# A nanobody against a pentapeptide repeat protein

An arginine on a helix marks this site on a pentapeptide repeat-containing protein from Bacillota. Near it lay a lysine, a leucine and a loop phenylalanine, offering a nanobody both positive charge and nonpolar surface. Nothing here was measured: all structures and effects on binding were computed predictions.

Target sequence: MVKKEYAGEEFSALRLEEGDFRGVLFEDCLFTDCRFQGLSFQGCRFTGCHFARCRLGGLSFDNVQAMGNSFEDCAVLGIDWAALLDPRKQDLGFLPFDSFARCTLHHCLFFHLELGKFSFAGCDLSGSFFEDCRLSGADFSGCLLRGAAFSHNDLSSADFRGAAEYSFSIEGNQVKGAKFSMPEAVSLLYGLGLEIDGG

Starting nanobody: QVQLVEYGGGSVQAGGYLRLSCVASGSFSILEIMGWYRQAPGKERELVASITIGGRTYYADSVKGRFTISRDNAKNTVYLQMNSLKPEDTAVYYCAAAEDADTEGLYWGQGTQVTVSS

The two are predicted to dock like this:
Amino acid sequence: MVKKEYAGEEFSALRLEEGDFRGVLFEDCLFTDCRFQGLSFQGCRFTGCHFARCRLGGLSFDNVQAMGNSFEDCAVLGIDWAALLDPRKQDLGFLPFDSFARCTLHHCLFFHLELGKFSFAGCDLSGSFFEDCRLSGADFSGCLLRGAAFSHNDLSSADFRGAAEYSFSIEGNQVKGAKFSMPEAVSLLYGLGLEIDGG
Amino acid sequence: QVQLVEYGGGSVQAGGYLRLSCVASGSFSILEIMGWYRQAPGKERELVASITIGGRTYYADSVKGRFTISRDNAKNTVYLQMNSLKPEDTAVYYCAAAEDADTEGLYWGQGTQVTVSS
């Protein structure tokens, strides 16, 4: 990166590995068909960026903030989203991300986030963890949830219809009014440690 | 270090409009986000709308399509245009801001009363 600030820039087909980026600001940038692997970001900001068909893995962050980014057809591995958020920005209604469309979000952490009515529909959330989140009315329809975990969340009225491969425990979560489809809903009994015959 | 002063509150009949403004002064670097909360009697303070220095907006569901937030970065001023007002919009409206520097919490104004009569 030659500049310290990028605004409204388009980055296409970048393949970056093991780079170190310090104090770089990305505002309203478009990343298309990029692969970022093993990158280190220090003192960077990502505001209002759109990532399309990107692969993001092995990223490390130190004093980095993300706000209002969108992801479409991306593969994302191992991001701690809450660590990228200034609590004051969440208090004013902003999140590190605005949308995920057709994404894989493997082994991501969603901690202490205000995600009421947020849509993860159709995403692959395998191995991801949701803890202490407000997820009332959130849309998990059609998600793949292998190895996903939910701990101490408000999942009231959340929509899991069409979601697959889940086995998480509902204990400690508020699940009143949450929607599930048969036959997949039987899997919640396995999450309680029950053994179900006829499966 | 940041002083926020609200203007434009008042009384209006249902279906009417009001425009609030909030001017920031004092010692600060950049007010990254400015916004409006409201608190009706006996209710918790709720976020109404907010706007970043780059122009990104947030609106509570209860006001979408009726309220418009904007800001003038050169004047460090945020505006809330409130149209199609309902009695439910009656509240004290508070300006709030977050600086780009790491500080504890939000800065708050003292509030301005908005009253919508039926």
């Amino acid at each position: 990166m030659v500049k310290k600030e990028y605004a409204g820039e388009e980055f296409s087909a970048l393949r970056l590995e093991e780079g170190d980026f310090r104090g770089v600001l990305f505002e309203d940038c478009l990343f298309t068909d990029c692969r970022f692997q093993g990158l280190s970001f220090q003192g960077c900001r990502f505001t209002g960026c759109h990532f399309a068909r990107c692969r993001l893995g092995g990223l490390s962050f130190d004093n980095v903030q993300a706000m209002g980014n969108s992801f479409e057809d991306c593969a994302v591995l191992g991001i701690d989203w809450a660590a990228l958020l200034d609590p004051r920005k969440q208090d004013l209604g902003f999140l590190p991300f605005d949308s995920f469309a057709r994404c894989t979000l493997h082994h991501c952490l969603f901690f202490h986030l205000e995600l009421g009515k947020f849509s993860f529909a159709g995403c692959d959330l395998s191995g991801s963890f949701f803890e202490d989140c407000r997820l009332s009315g959130a849309d998990f329809s059609g998600c793949l949830l292998r190895g996903a975990a939910f701990s101490h969340n408000d999942l009231s009225s959340a929509d899991f219809r069409g979601a697959a491969e889940y086995s998480f425990s509902i204990e400690g979560n508020q699940v009143k009014g949450a929607k599930f489809s048969m036959p997949e809903a039987v899997s919640l009994l396995y999450g309680l440690g029950l053994e179900i015959d006829g499966g | 270090q940041v002083q926020l002063v609200e203007y434009g509150g008042g009384s209006v009949q249902a279906g009417g409009y009001l425009r609030l403004s909030c001017v920031a002064s004092g010692s600060f670097s950049i007010l990254e986000i400015m916004g409006w909360y409201r608190q009706a009697p006996g209710k918790e303070r709720e976020l109404v709308a907010s706007i970043t220095i780059g122009g990104r907006t947030y609106y509570a569901d209860s006001v979408k399509g009726r309220f418009t937030i904007s800001r003038d970065n050169a004047k460090n001023t945020v505006y809330l245009q409130m149209n199609s007002l309902k009695p439910e919009d009656t509240a004290v409206y508070y300006c709030a801001a977050a600086e780009d520097a790491d500080t504890e919490g939000l800065y708050w104004g003292q509030g301005t009363q908005v009253t919508v009569s039926s």

Numbering is sequential along each chain, not by an antibody scheme. Each step made two mutations in the parent, the best nanobody so far.

## The CDR1 glutamate and the CDR2 tyrosine

Step 1 combined E32Q and A101Q. Glu32 in CDR1 formed salt bridges with the target's Arg45 and Lys89, and the backbone of Ala101 in CDR3 hydrogen-bonded to its Arg88. The pair was a large predicted loss for binding, and no reliable complex emerged. Glutamine has glutamate's shape without its charge, so lost salt bridges were a plausible cause, though added bulk at 101 may have contributed.

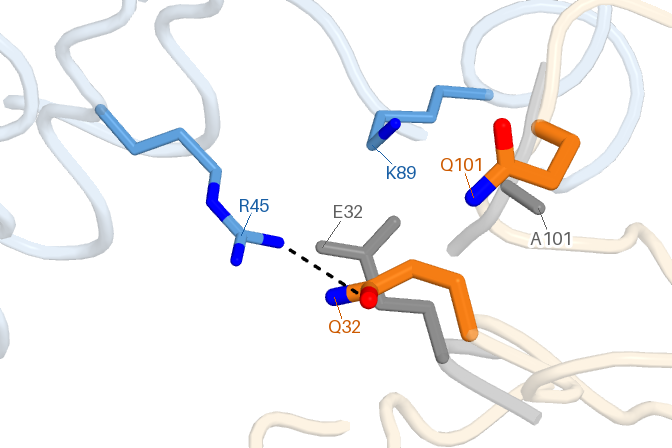
E32Q and A101Q with target Arg45 and Lys89, showing old side chains in gray, new ones in orange and target residues in blue. Each close-up shows one of several predicted models, with close polar atoms joined by dashes; some don't hold up in repeat predictions, and the text doesn't count them.

Step 2 made Y58I and L106N. Tyr58 in CDR2 lay against the target's Gly93 and Phe94, and Leu106 in CDR3 against its Arg88 and Leu92. Predicted binding was far worse than the parent's, with the nanobody's placement uncertain. A flat ring can cover a glycine and meet a phenylalanine in ways that branched isoleucine may not, but this step could not separate the two mutations.

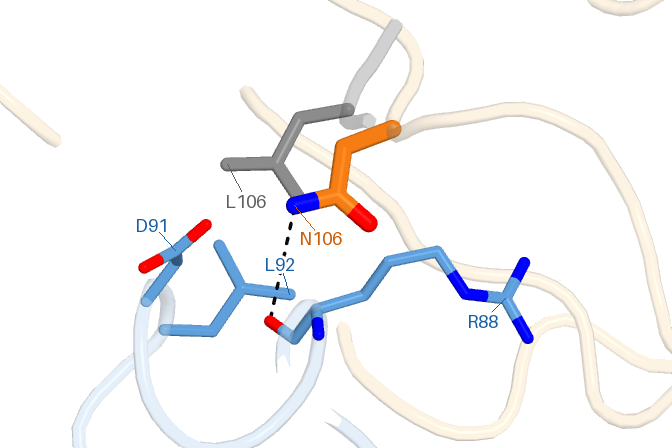
L106N with target Arg88, Asp91 and Leu92.

Step 3 paired E32R, at the glutamate bridging the target's Arg45 and Lys89, with G54Y, at a CDR2 glycine that made no lasting contact. Modelled recognition was much poorer than in the parent, and no trustworthy arrangement was found. An arginine facing these basic residues would probably be repelled.

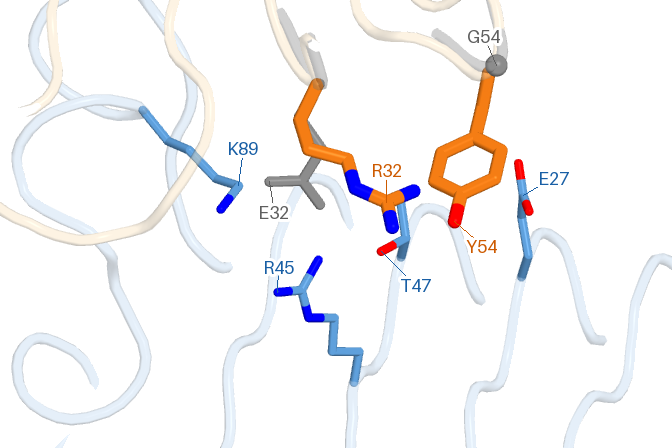
E32R and G54Y, overlaid on the parent's pose, with target Glu27, Arg45, Thr47 and Lys89.

## The CDR3 loop beside Arg88

Step 4 introduced E99P and G105Y. The backbone of Glu99 hydrogen-bonded to the target's Arg88, which Gly105 only grazed. Predicted affinity was reduced. Pro99 kept the hydrogen bond and Tyr105 stayed peripheral, so the contacts did not explain the decline. Lost negative charge or altered loop flexibility were possibilities.

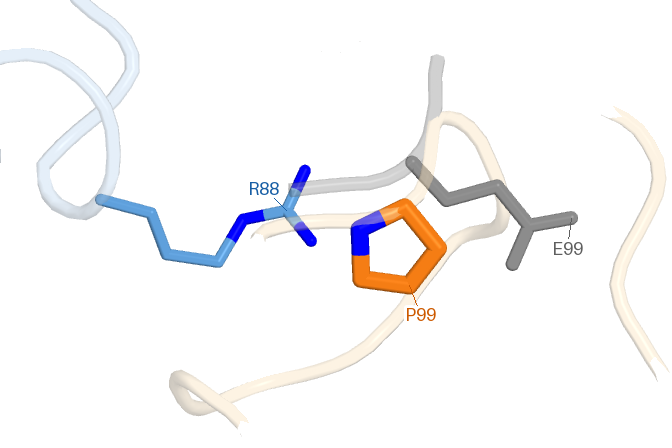
E99P with target Arg88.

Step 5 joined G105S, at the edge of the interface, to L106N, at the leucine resting on the target's Arg88 and Leu92. Together they seemed to leave computed affinity intact, and the parent was retained. Ser105 remained marginal. Asn106 lost Leu92 but still lay against Arg88 and hydrogen-bonded to its backbone, perhaps an even trade. This tolerance pointed to Y58I as the likelier problem in step 2.

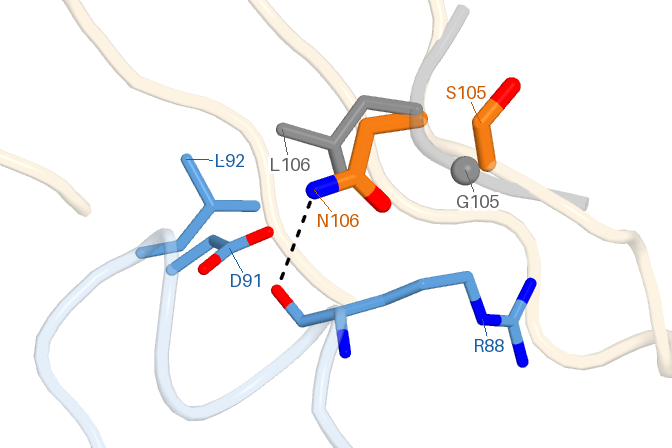
L106N and G105S with target Arg88, Asp91 and Leu92.

## The CDR2 face and the charged contacts

Step 6 made G54S and Y58N. Gly54 had no stable partner, while Tyr58 covered the target's Gly93 and Phe94. The combination was a major predicted loss, leaving no dependable model of the complex. Small, polar asparagine probably covered that patch poorly, although the loop may also have needed glycine's flexibility.

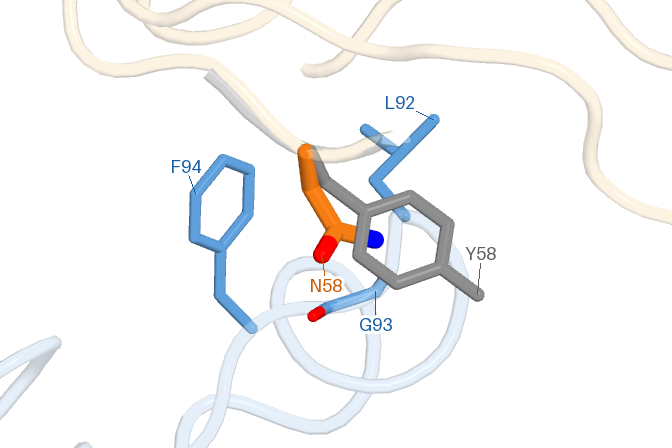
Y58N with target Leu92, Gly93 and Phe94.

Step 7 tried E32D and L106E, altering the partner of the target's Arg45 and Lys89 and the leucine against its Arg88 and Leu92. Modelled binding fell far below the parent's, and the docking was uncertain. Aspartate keeps the charge but is one carbon shorter, and may not have reached. Alternatively, a charge beside Leu92 may have been costly.

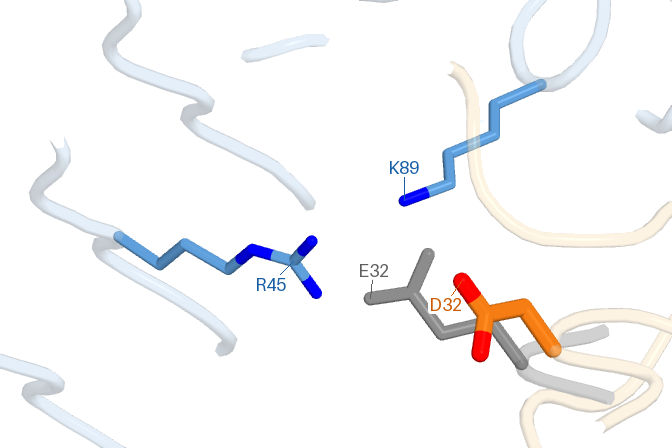
E32D with target Arg45 and Lys89.

Step 8 combined T57R and L106K. Thr57 in CDR2 merely brushed the target's Phe94, and Leu106 contacted its Arg88 and Leu92. Predicted recognition was much poorer, with no credible binding mode. Both mutations brought positive charge toward a site already rich in it, and Lys106 might have been repelled by Arg88.

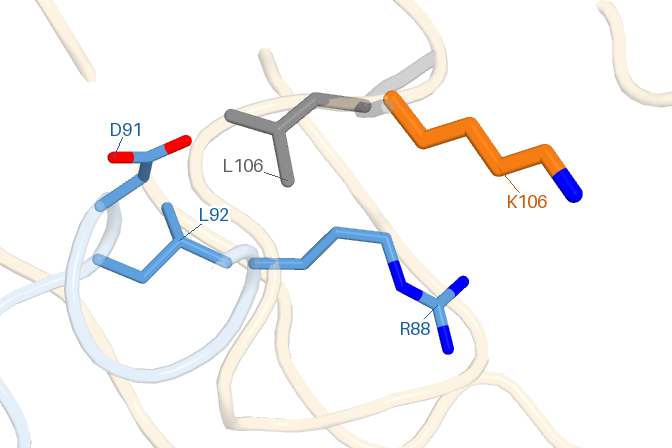
L106K, overlaid on the parent's pose, with target Arg88, Asp91 and Leu92.

Step 9 made S50T and R56E in CDR2. Ser50 sat against the target's Leu92 and hydrogen-bonded to its backbone, while Arg56 formed a salt bridge with its Asp28. Computed affinity was sharply reduced, and the complex could not be placed reliably. Glu56 would face a like charge, and threonine's extra methyl might crowd Leu92. Either could have sufficed.

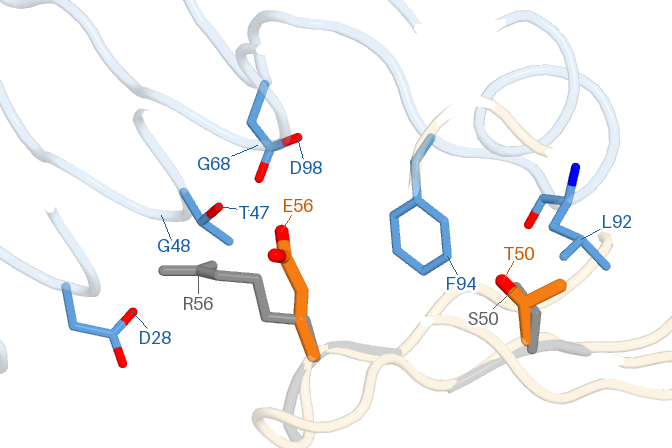
R56E and S50T, overlaid on the parent's pose, with target residues including Asp28, Leu92, Phe94 and Asp98.

Step 10 paired D100G and L106P in CDR3. Asp100 made only glancing contact with the target's Arg45, and Leu106 leaned on its Arg88 and Leu92. The pair seemed to diminish predicted affinity greatly, and no convincing complex formed. Glycine loosens a backbone and proline constrains it, so the loop may have changed shape as well as losing a negative charge.

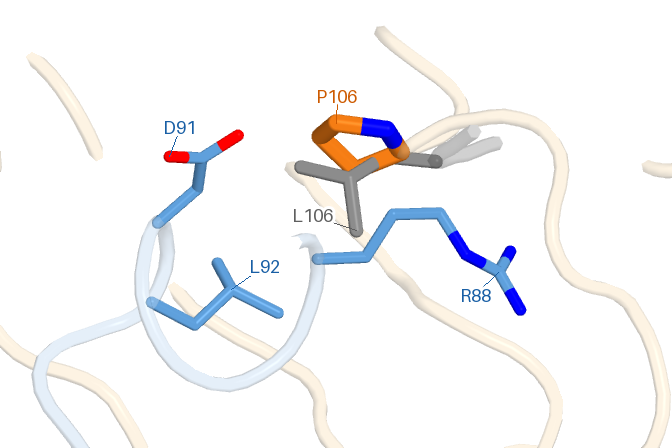
L106P with target Arg88, Asp91 and Leu92.

Step 11 introduced R56N, at the arginine paired with the target's Asp28, and G105R, on the fringe of its Arg88. This was a large predicted loss for binding, with the orientation unresolved. Asparagine cannot form a salt bridge, and Arg105 would put like charges close together, though neither effect was isolated.

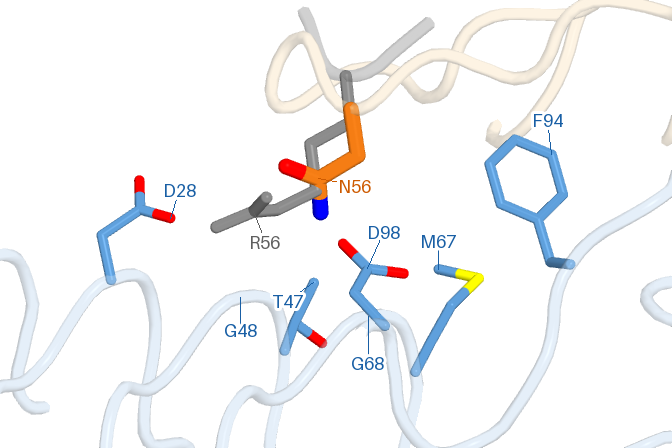
R56N with target residues including Asp28, Phe94 and Asp98.

## Around Leu92 and the helix that carries it

Step 12 made I33Y and T103N. Ile33 in CDR1 nestled among the target's Lys89, Leu92 and Phe94, and Thr103 in CDR3 hydrogen-bonded to its Arg88. Predicted binding was far worse than the parent's, and the model gave no firm placement. Tyrosine may have been too large for the space isoleucine filled.

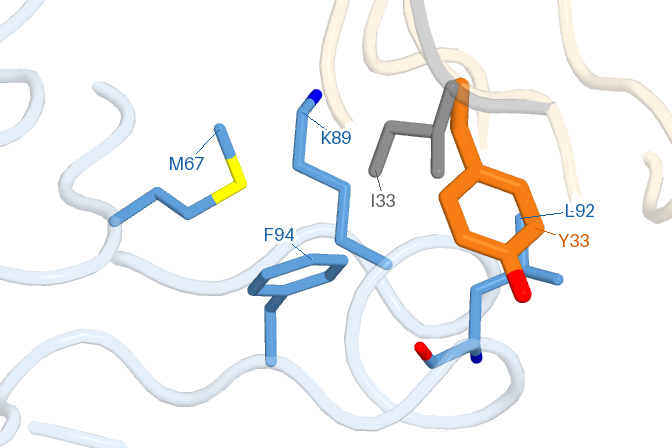
I33Y, overlaid on the parent's pose, with target Met67, Lys89, Leu92 and Phe94.

Step 13 combined A101V with T103N. Both original residues hydrogen-bonded to the target's Arg88, Ala101 through its backbone. Modelled recognition was about equal to that of the parent, which stayed in place. Asn103 kept a hydrogen bond, while Val101 only skimmed Arg88, suggesting that the bond from 101 was dispensable. I33Y thus became the main suspect in step 12.

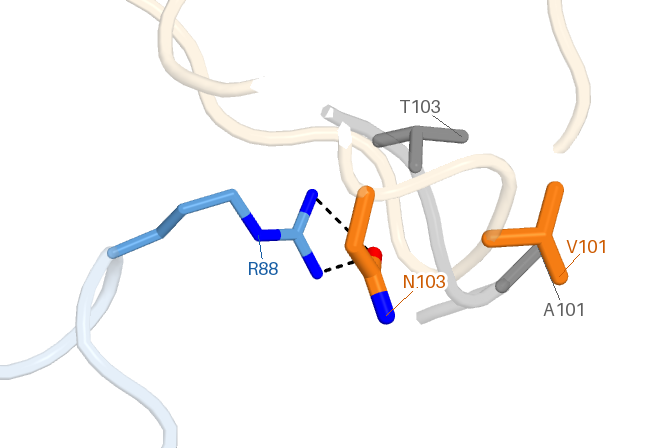
T103N and A101V with target Arg88.

Step 14 tried S50F and G105D. Ser50 both touched and hydrogen-bonded to the target's Leu92, and Gly105 lay just within reach of its Arg88. Predicted affinity dropped steeply, with no well-defined complex. Phenylalanine removes the hydroxyl and adds a large ring, probably a poor fit so close to Leu92, although Asp105 could not be cleared.

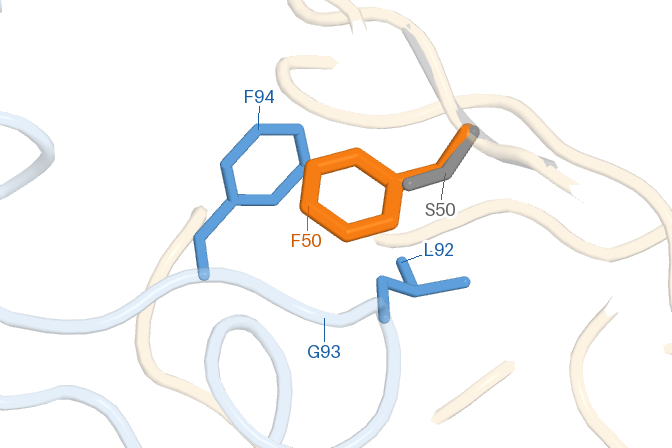
S50F, overlaid on the parent's pose, with target Leu92, Gly93 and Phe94.

Step 15 paired I33V and A98M. Ile33 contacted the target's Lys89, Leu92 and Phe94, and Ala98 in CDR3 rested on its Arg88. The pair seemed to enhance predicted affinity, and this variant became the parent. Val33 retained only Leu92, but Met98 stretched across the target's Asp86, Arg88 and Lys89. Flexible methionine can lie along the nonpolar stems of arginine and lysine, which may have outweighed the contacts lost at 33.

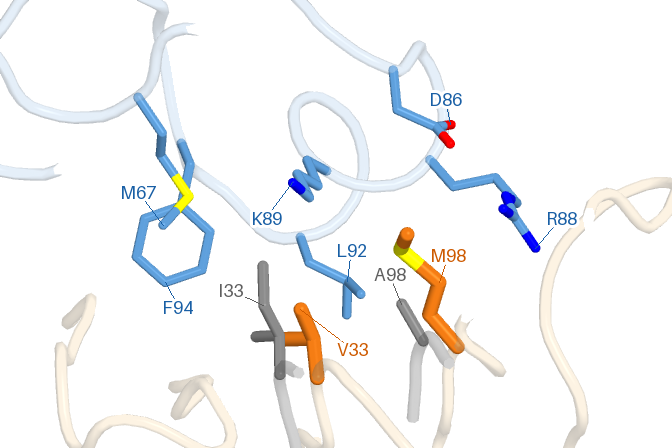
I33V and A98M with target Met67, Asp86, Arg88, Lys89, Leu92 and Phe94.

Step 16 made E32L and S50Y in the new parent, replacing the salt-bridge partner of the target's Arg45 and Lys89 and the serine against its Leu92. The result was a severe predicted loss, without a reliable bound structure. Leucine offers those charges no partner and tyrosine probably crowded Leu92, in keeping with earlier variants at both positions.

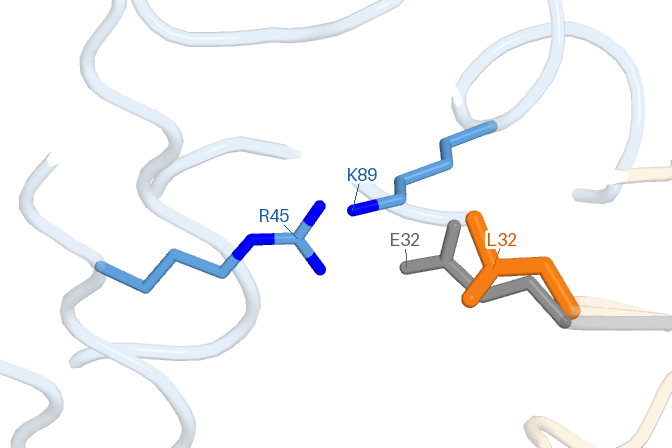
E32L, overlaid on the parent's pose, with target Arg45 and Lys89.

Step 17 combined the reversion V33I with E99D. Val33 touched the target's Leu92, and Glu99 hydrogen-bonded to its Arg88 through the backbone. Computed binding was better than the parent's, and both mutations were carried forward. Ile33 regained the target's Lys89 and Phe94, Asp99 kept the backbone bond, and neighboring Asp100 gained a salt bridge with the target's Arg45. Fuller packing and a subtly repositioned CDR3 may both have helped.

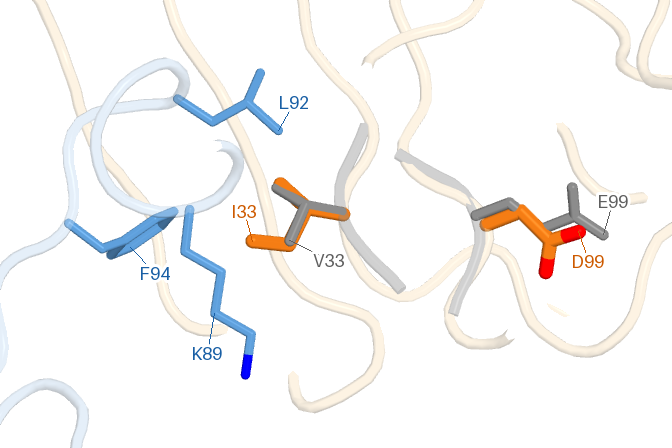
V33I and E99D with target Lys89, Leu92 and Phe94.

Step 18 introduced Y58N and M98N. Tyr58 lay over the target's Gly93 and Phe94, and Met98 along its Arg88 and Lys89. Predicted recognition was far poorer than in the parent. Asn58 still met the same residues, presumably with less surface, while Asn98 only grazed the target's Arg88 and Leu92. Shorter, polar side chains probably weakened the packing, though their separate shares were unknown.

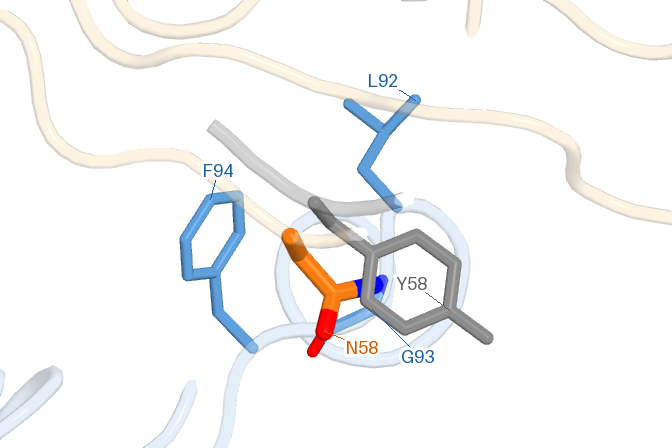
Y58N with target Leu92, Gly93 and Phe94.

## The interface as a whole

The best design came from step 17 and differed from the start only by A98M and E99D. Its interface was modelled with confidence, and its predicted binding was far better than the starting nanobody's.

Final nanobody: QVQLVEYGGGSVQAGGYLRLSCVASGSFSILEIMGWYRQAPGKERELVASITIGGRTYYADSVKGRFTISRDNAKNTVYLQMNSLKPEDTAVYYCAAMDDADTEGLYWGQGTQVTVSS

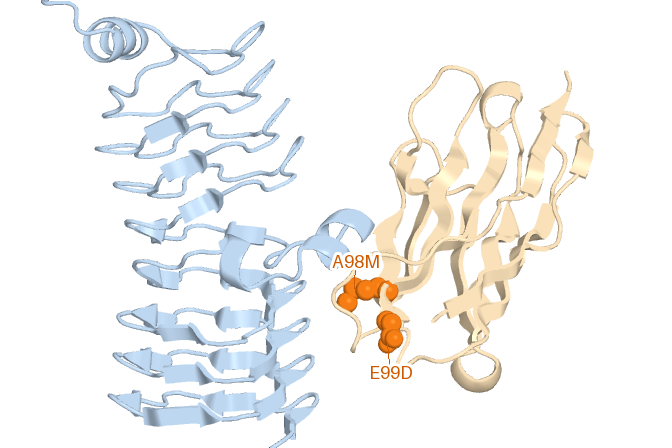
The whole final complex, with the target pale blue, the nanobody pale orange and side chains that differ from the start as orange spheres.

Around the target's Arg88, the predictions favored a long nonpolar side chain at nanobody position 98, with backbone hydrogen bonds from Asp99 and Asp102. The target's Arg45 and Lys89 were best met by acids: Glu32 bridged both, and Asp100 added a bridge to Arg45. Elsewhere, the nanobody's Arg56 paired with the target's Asp98, having begun on its Asp28, and framework Asp61 paired with its Lys117.

For the target's Leu92, Gly93 and Phe94, the predictions favored a medium aliphatic side chain at 33, a small serine at 50 and an aromatic ring at 58, supported by the nanobody's Tyr37, Leu47, Thr52 and Leu106. They tolerated Val101 with Asn103, and Ser105 with Asn106. With the caution that mutations always came in pairs, they argued against replacing Glu32, Arg56 or Tyr58, placing rings at 33 or 50, and putting charges at 105 or 106 or proline at 106.